Client: An exposed leucine on a target helix has several antibody side chains gathered around it. What suits the site it sits in? The target is a nuclear transport factor 2 family protein from Dyella, and the binder is an antibody Fv.

Target: MNIDLEAGLHPTVHRAISALQGGDKLAWLTCFTAAAKLFDNGKRGNFHQFSRDSVGVMHFIAIEHIDSDGRGLRGWLHLDHREEVIAYFKFRVDSTEMCSRLDVARLEGAQHLSLQDDR

Starting design: VH: EVQLVQSGAEVKKPGSSVKVSCKASGGFTILIIISWVRQAPGQGLEWMGAIIIDFGSANYAQKFQGRVTITADESTSTAYMELSSLRSEDTAVYYCARVTWENFAAQYWGQGTLVTVSS VL: NFMLTQPHSVSESPGKTVTISCTRSSGSFGSSPAQWYQQRPGSAPTTVIYENSKRPSGVPDRFSGSIDSSSNSASLTISGLKTEDEADYYCQSFDRSTTSVIFGGGTKLTVL

Predicted complex (target, then binder):
């Protein structure tokens, strides 16, 4: 998958999204603090489980908007089972330049984005 | 408490492969990351790659890309490093280390495995 | 990848203080901290400093670490030198852009 990421992303967020796009779980984890928190449509999730189950499965196929601070992005996200949704990822970058929180949301409905949901 | 026990020394011919094991025991953590580092006689430490045992995801130093394969068996908490197409300059002590994910700071080191490549 | 440069050797007398430097070619230790490892002859390395200045349990407080942003360097300082401190010392940092561990070339400490 080849997404043009050069414009507008905070450097740490750029590394995290590049790792997501390449399915590189270790590079992904190194962008985050050990205590990093995940929120999925506002509900507290398990960040480590998300990293295990979702990196290498989900990726952006198009990016439509990058927030002015470079720490959030909205775009078309490929999910498991060939589903594509409009999603928003927001990163909190702390004073050490590491991500301490990730908020993910599907923008077309109330369903959670996380692949770790037990259905 | 935490221990990393490596497989024993090996003597190999040029052109062959070697597979070194590193079994992690003791301690509690949600993720076990094993880094592989080698040291040729009289030389410094050289990083080869790392793996997240729990995820099976590995990353490699550019120098070793294509010759090194790092794998894991989560059920036994064991990591493996296999180096192929051996040459005399691959003669070294091979160490595993359990590292933090944020900074790859070694918390514990294995005892080392001497691999000698000679004709 | 950036490089970490250490002096090849340093020496000092028992009871004195020595400082071993580690200069990085780019980036900063503020965002990518330094670790320090001690290796005695014939032994595996052991960690004496992590995250620039922290000591693992069991490491004496005469070992200390610091960074200096103006020279882009990390330092390992060993006070009250003992003959058992004679070893090779390696600094290490992490290059996040390549997901790679970088070691300095090592410094041989001699206690005269």
């Amino acid at each position: 998958m080849n997404i043009d990421l050069e414009a507008g992303l905070h450097p740490t967020v750029h590394r995290a999204i590049s790792a997501l796009q390449g399915g590189d779980k270790l590079a992904w984890l190194t962008c985050f603090t050990a205590a990093a928190k995940l929120f999925d449509n506002g509900k507290r999730g398990n960040f480590h489980q998300f990293s295990r189950d979702s990196v290498g499965v989900m990726h952006f196929i198009a990016i439509e908007h990058i927030d002015s601070d470079g720490r959030g992005l909205r775009g078309w996200l490929h999910l498991d089972h060939r589903e594509e949704v409009i999603a928003y990822f927001k990163f909190r970058v702390d004073s050490t330049e590491m991500c301490s929180r990730l908020d993910v949301a599907r923008l077309e409905g109330a369903q959670h984005l996380s692949l770790q949901d037990d259905r | 408490e935490v221990q990393l026990v490596q497989s024993g020394a090996e003597v190999k011919k040029p052109g062959s492969s070697v597979k070194v094991s590193c079994k992690a025991s003791g301690g509690f953590t949600i993720l076990i990351i094993i880094s592989w580092v080698r040291q040729a006689p009289g030389q410094g430490l050289e990083w080869m790659g790392a793996i997240i045992i729990d995820f099976g995801s590995a990353n490699y130093a550019q120098k070793f890309q294509g010759r090194v394969t790092i794998t894991a068996d989560e059920s036994t908490s064991t990591a493996y490093m296999e180096l192929s197409s051996l040459r005399s300059e691959d003669t070294a002590v091979y160490y595993c280390a359990r590292v933090t994910w944020e900074n790859f700071a070694a918390q514990y080191w294995g005892q080392g495995t001497l691999v000698t490549v000679s004709s | 990848n950036f490089m970490l440069t250490q002096p090849h050797s340093v020496s000092e007398s028992p009871g004195k203080t020595v400082t071993i430097s580690c200069t990085r070619s780019s980036g900063s230790f503020g965002s990518s901290p330094a670790q320090w490892y001690q290796q005695r002859p014939g032994s595996a390395p052991t960690t004496v400093i992590y995250e620039n200045s922290k000591r693992p349990s069991g490491v004496p407080d005469r070992f200390s670490g610091s960074i200096d942003s103006s020279s882009n360097s990390a330092s390992l300082t060993i006070s009250g030198l003992k003959t058992e401190d004679e070893a090779d010392y390696y600094c290490q940092s992490f290059d996040r852009s390549t997901t790679s561990v970088i070691f300095g070339g090592g410094t041989k400490l001699t206690v005269l």

Consultant: That is target Leu26, met by VH Ile52, Asn59 and Phe104. Binder residues carry VH or VL, numbered sequentially along each chain; the rest are the target's. The structures and the direction of every binding change are computed, with no measurement to confirm them.

Client: How do VH glutamate 102 to serine and VL phenylalanine 94 to glutamine fare together?

Consultant: They are predicted to be harmless but no help, so the start remains the working design. In CDR-H3, serine gives up packing on Thr33, Ala34 and Met98 and a hydrogen bond to the Ala34 backbone. In CDR-L3, glutamine only grazes Thr30, where phenylalanine rests. Those contacts appear dispensable.

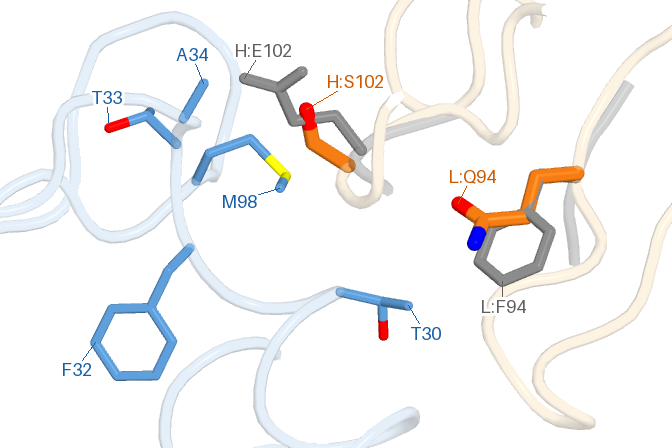
VH glutamate 102 to serine and VL phenylalanine 94 to glutamine near Thr30 and Ala34, with old side chains gray, new ones orange and target residues blue. In every panel, a dashed line is a polar contact in that particular model; only those that persist from model to model count as bonds in the text.

Client: What about VH alanine 50 to isoleucine with VH isoleucine 52 to tyrosine?

Consultant: That mutant ranks far worse. In the working design's CDR-H2, the alanine brushes Leu26 and the isoleucine lies against Lys25 and Leu26. The mutant cannot be placed reliably, so crowding by the larger side chains is only an inference.

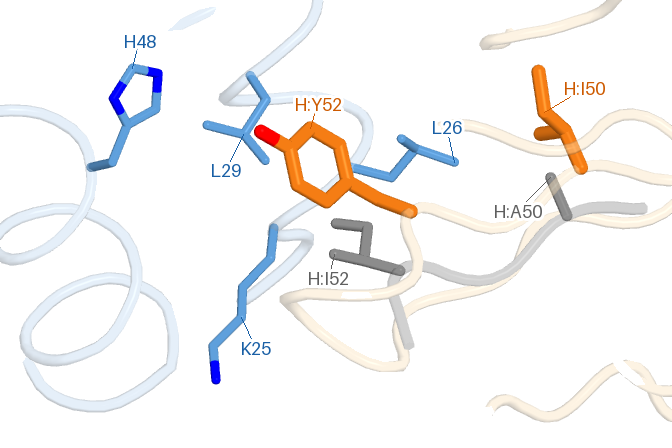
VH alanine 50 to isoleucine and isoleucine 52 to tyrosine, by target Lys25 and Leu26.

Client: And VH phenylalanine 28 to serine with VL phenylalanine 94 to leucine?

Consultant: Predicted affinity increases, and this becomes the working design. Leucine keeps the packing on Thr30, neither residue at VH 28 touches the target consistently, and VH Glu102 loses Met98. The contacts don't explain the gain, and neither edit can be credited alone.

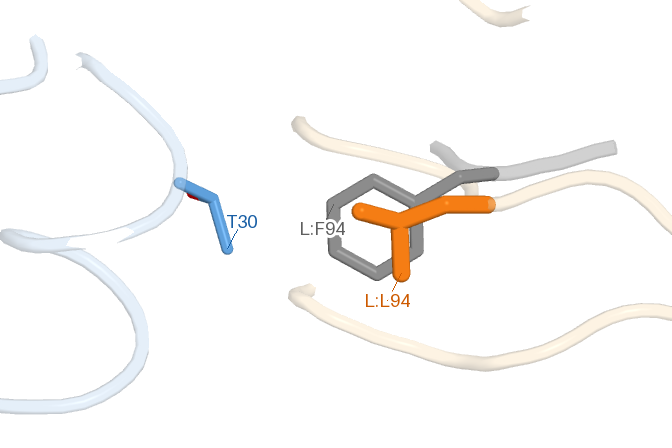
VL phenylalanine 94 to leucine, beside target Thr30.

Client: Suppose VH isoleucine 52 to tyrosine comes with VH alanine 58 to valine.

Consultant: The pair is expected to hurt badly. The isoleucine's fit on Lys25 and Leu26 and the alanine's light touch on Leu26 give way to an uncertain binding arrangement. Both mutants with this tyrosine fare poorly, which suggests the ring doesn't fit, though it is never tested alone.

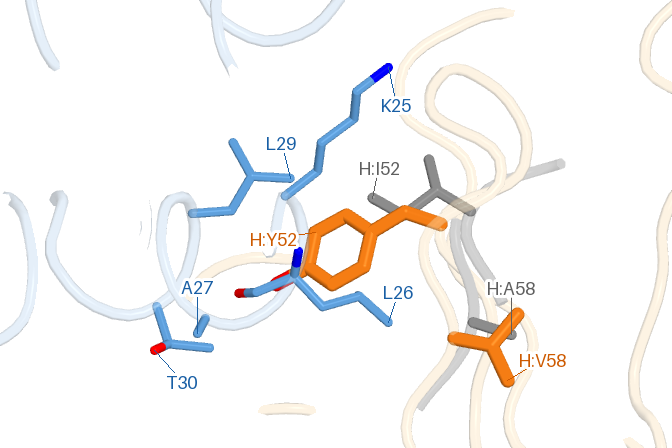
VH isoleucine 52 to tyrosine and alanine 58 to valine, overlaid on the earlier design's pose near target Lys25 and Leu26.

Client: What does VH glutamate 102 to tyrosine do?

Consultant: Predicted affinity is about unchanged, and glutamate stays. Tyrosine still leans on Ala34 but lacks the backbone hydrogen bond and the Thr33 contact. Taken with the serine mutant, this suggests a tolerant position.

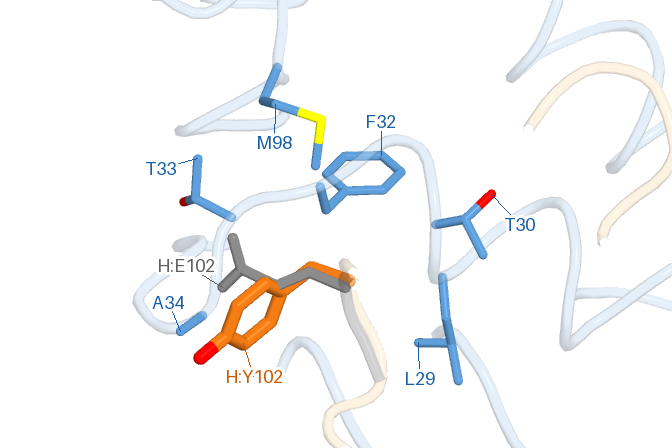
VH glutamate 102 to tyrosine, near target Thr33 and Ala34.

Client: And VL threonine 99 to tyrosine?

Consultant: It is predicted to be very harmful. The small CDR-L3 threonine nestles against Leu26 and Ala27, whereas the mutant has no dependable placement. There is probably too little room for a ring against that helix.

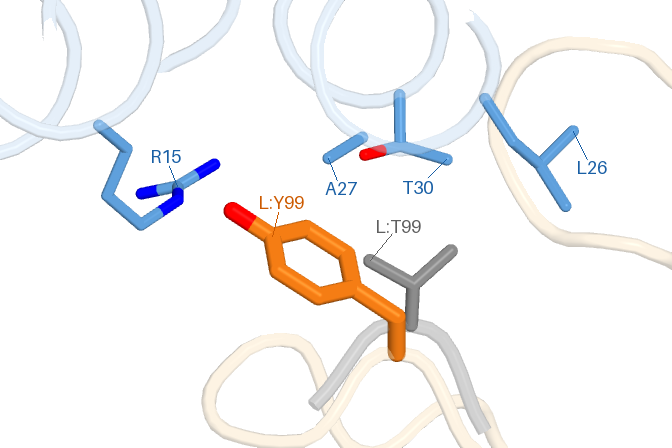
VL threonine 99 to tyrosine, by target Leu26 and Ala27.

Client: How about VH phenylalanine 104 to methionine?

Consultant: Predicted affinity increases sharply, and methionine joins the working design. Both side chains reach from CDR-H3 to Leu26 and Thr30. Nearby, VH Glu102 regains Met98 but loses Thr33 and its bond to Ala34, and VH Trp101 leaves Phe47. Those shifts don't account for the gain; perhaps a flexible nonpolar chain follows the helix better than a rigid ring.

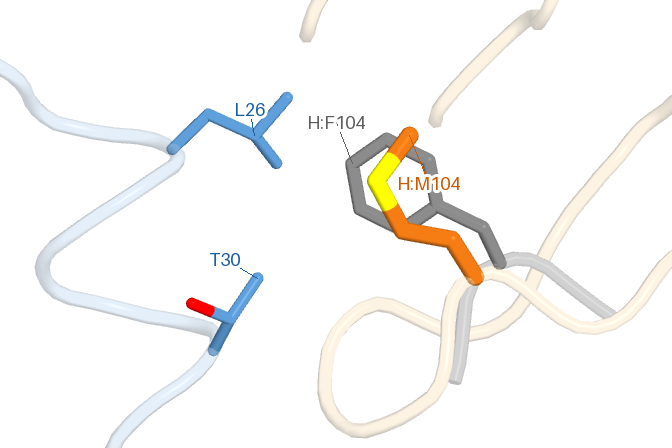
VH phenylalanine 104 to methionine, with target Leu26 and Thr30.

Client: What happens with VH alanine 50 to glycine?

Consultant: It ranks worse, so alanine stays. Removing the methyl group removes a faint contact with Leu26. Glycine also allows more backbone motion, which might loosen the base of CDR-H2.

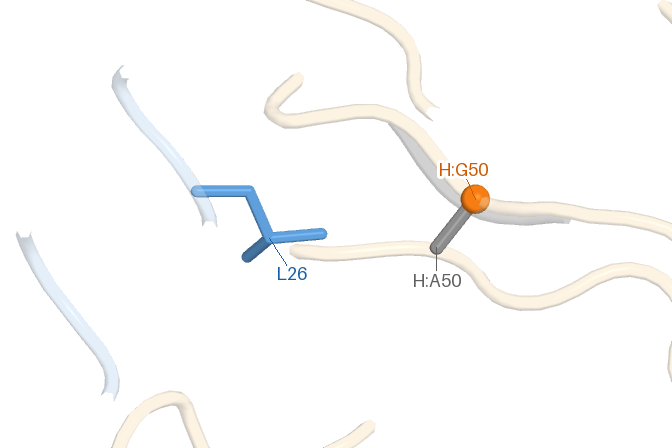
VH alanine 50 to glycine, near target Leu26.

Client: And VH phenylalanine 55 to tryptophan with VH glutamine 107 to aspartate?

Consultant: The mutant ranks about level and isn't carried forward. Tryptophan keeps the CDR-H2 contacts with Lys25, His48, Ser51 and Arg52 and adds Leu29, while VH Glu102 recovers Thr33 and its Ala34 bond. VH 107 has no lasting contact either way. Extra contacts need not raise predicted affinity.

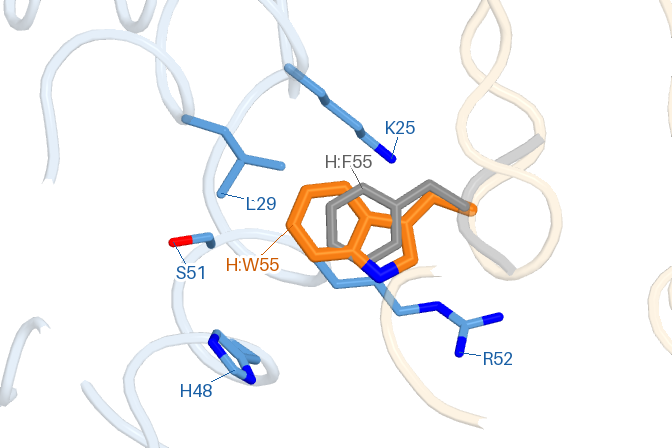
VH phenylalanine 55 to tryptophan, among target Lys25, Leu29, His48 and Arg52.

Client: What of VH isoleucine 33 to tryptophan?

Consultant: By the model, that mutant is much less likely to bind. The CDR-H1 isoleucine meets Leu26, and tryptophan extends to Leu29 and Thr30 too. Despite new packing elsewhere, VH Ile52 loses Lys25, and hydrogen bonds vanish from VH Asn59 to Asp24 and from VH Trp101 to the Phe32 backbone. The bulk seems to displace its neighbours.

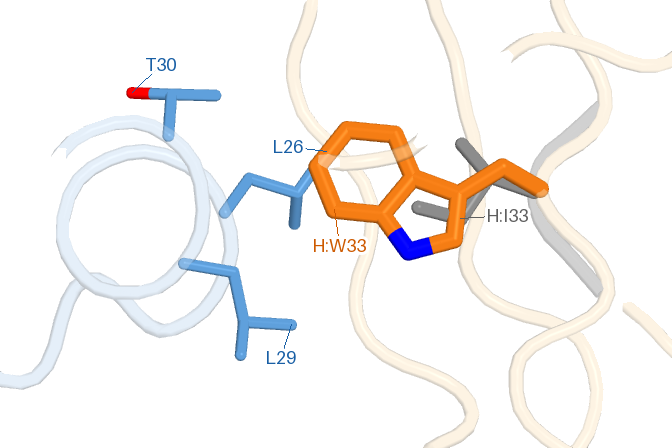
VH isoleucine 33 to tryptophan, by target Leu26, Leu29 and Thr30.

Client: Take VH leucine 31 to glutamine with VL threonine 99 to serine.

Consultant: Predicted affinity decreases. Glutamine keeps leucine's contact with His48 and adds a hydrogen bond to it, but serine retains only Ala27, and both it and VH Ile33 lose Leu26. Uncovering that leucine may outweigh the polar gain, though the edits can't be separated.

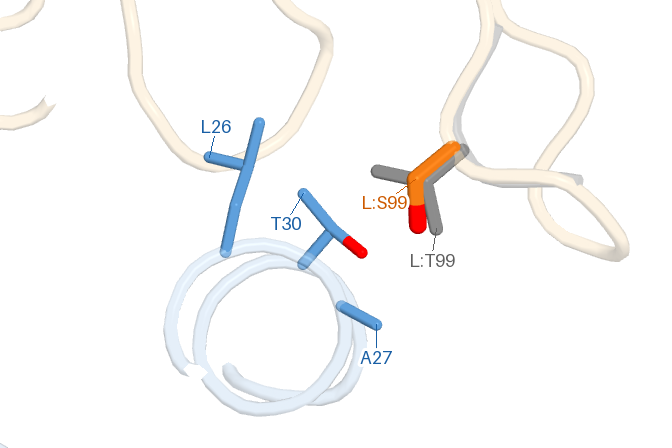
VL threonine 99 to serine, beside target Leu26 and Ala27.

Client: And VH aspartate 54 to glutamine with VL arginine 96 to tryptophan?

Consultant: Together they rank far worse. Glutamine keeps a backbone hydrogen bond with Arg52 but drops aspartate's bond to His48. Tryptophan stays against Arg15 and removes a close pairing of positive charges, yet forfeits Met98 and the bond to the Thr30 backbone. The lost bonds plausibly matter more.

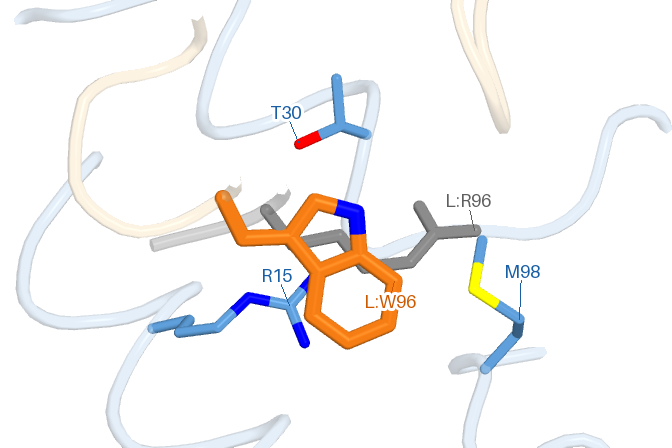
VL arginine 96 to tryptophan, with target Arg15, Thr30 and Met98.

Client: What about VH phenylalanine 55 to glutamate with VH asparagine 59 to isoleucine?

Consultant: Predicted affinity falls steeply. Glutamate forms salt bridges with Lys25 and Arg52 but sacrifices most of the ring's packing. Isoleucine keeps Leu26 without asparagine's bond to Asp24, and VH Trp101 loses its bonds to the target backbone. Exposed charge pairs appear a poor substitute.

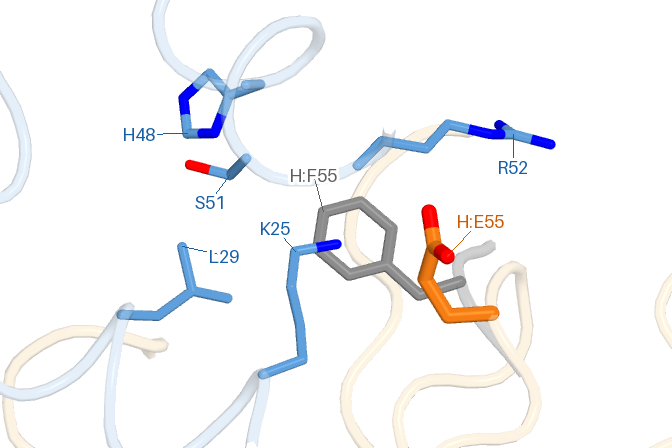
VH phenylalanine 55 to glutamate, near target Lys25 and Arg52.

Client: How do VH isoleucine 52 to valine and VL arginine 96 to tyrosine compare?

Consultant: They are expected to hurt. The shorter valine holds Leu26 but no longer reaches Lys25. Tyrosine rests on Arg15 and Thr30, without arginine's backbone bond or Met98 contact. Either edit could be responsible.

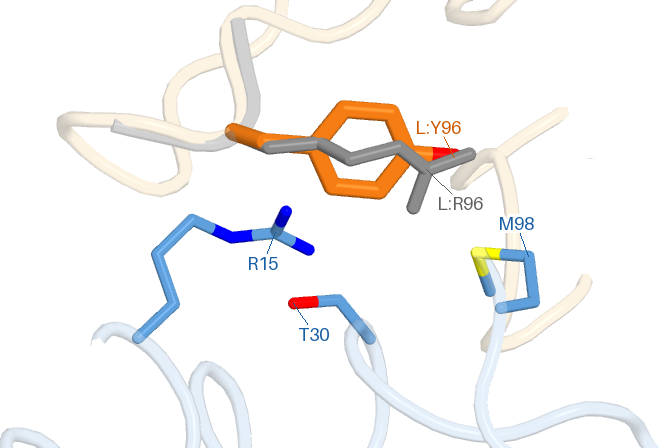
VL arginine 96 to tyrosine, by target Arg15, Thr30 and Met98.

Client: And VH aspartate 54 to lysine with VH tryptophan 101 to leucine?

Consultant: The combination is predicted to be harmful. Lysine loses the His48 bond and brings a positive charge close to Arg52. Leucine still touches Leu29 and Ala34, but leaves Thr33 and lacks tryptophan's hydrogen bonds to the Leu29 and Phe32 backbone. Repulsion and lost bonds may both contribute.

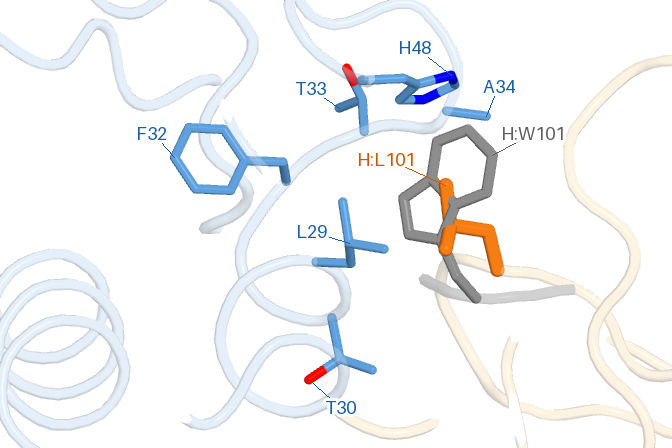
VH tryptophan 101 to leucine, near target Leu29, Phe32 and Ala34.

Client: What about VH leucine 31 to phenylalanine with VH tryptophan 101 to histidine?

Consultant: This mutant ranks better and becomes the working design. Where leucine meets only His48, phenylalanine also reaches Leu29 and Phe47. Histidine keeps Leu29 and Ala34 and trades tryptophan's backbone bonds for one to Thr33. The smaller polar ring may make room for the phenylalanine, but neither edit is tested alone.

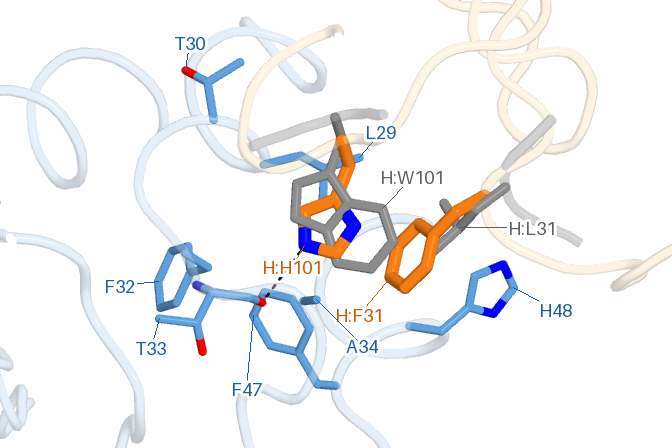
VH leucine 31 to phenylalanine and tryptophan 101 to histidine, among target Leu29, Thr33, Phe47 and His48.

Client: Which design comes out best overall?

Consultant: That one, which ranks far better than the start. It carries VH Ser28, Phe31, His101 and Met104, with VL Leu94.

Final design: VH: EVQLVQSGAEVKKPGSSVKVSCKASGGSTIFIIISWVRQAPGQGLEWMGAIIIDFGSANYAQKFQGRVTITADESTSTAYMELSSLRSEDTAVYYCARVTHENMAAQYWGQGTLVTVSS VL: NFMLTQPHSVSESPGKTVTISCTRSSGSFGSSPAQWYQQRPGSAPTTVIYENSKRPSGVPDRFSGSIDSSSNSASLTISGLKTEDEADYYCQSLDRSTTSVIFGGGTKLTVL

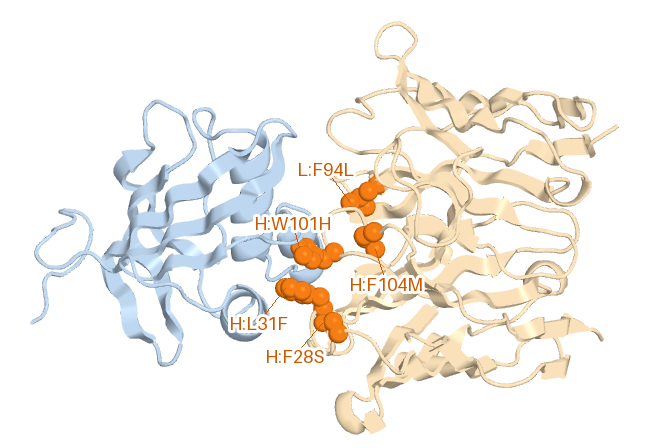
The whole final complex, with the target pale blue, the binder pale orange and side chains that differ from the start as orange spheres.

Client: So what does this target want from a binder?

Consultant: The predictions favor close-fitting, largely nonpolar cover over Leu26 and Thr30, from VH Ile33, Ile52 and Met104 and VL Leu94 and Thr99. They favor aromatic rings at VH 31 and 55, toward Leu29 and His48. Around these, the best design places hydrogen bonds from VH Asp54 to His48, VH Asn59 to Asp24, and VH His101 and VL Arg96 to the target backbone. VH 102 looks permissive.

Several of these preferences rest on paired edits. With that caution, the predictions favor avoiding bulky rings at VH 33, VH 52 and VL 99, trimming of the side chains around Leu26, positive charge at VH 54, and any trade of the VH 55 ring for salt bridges.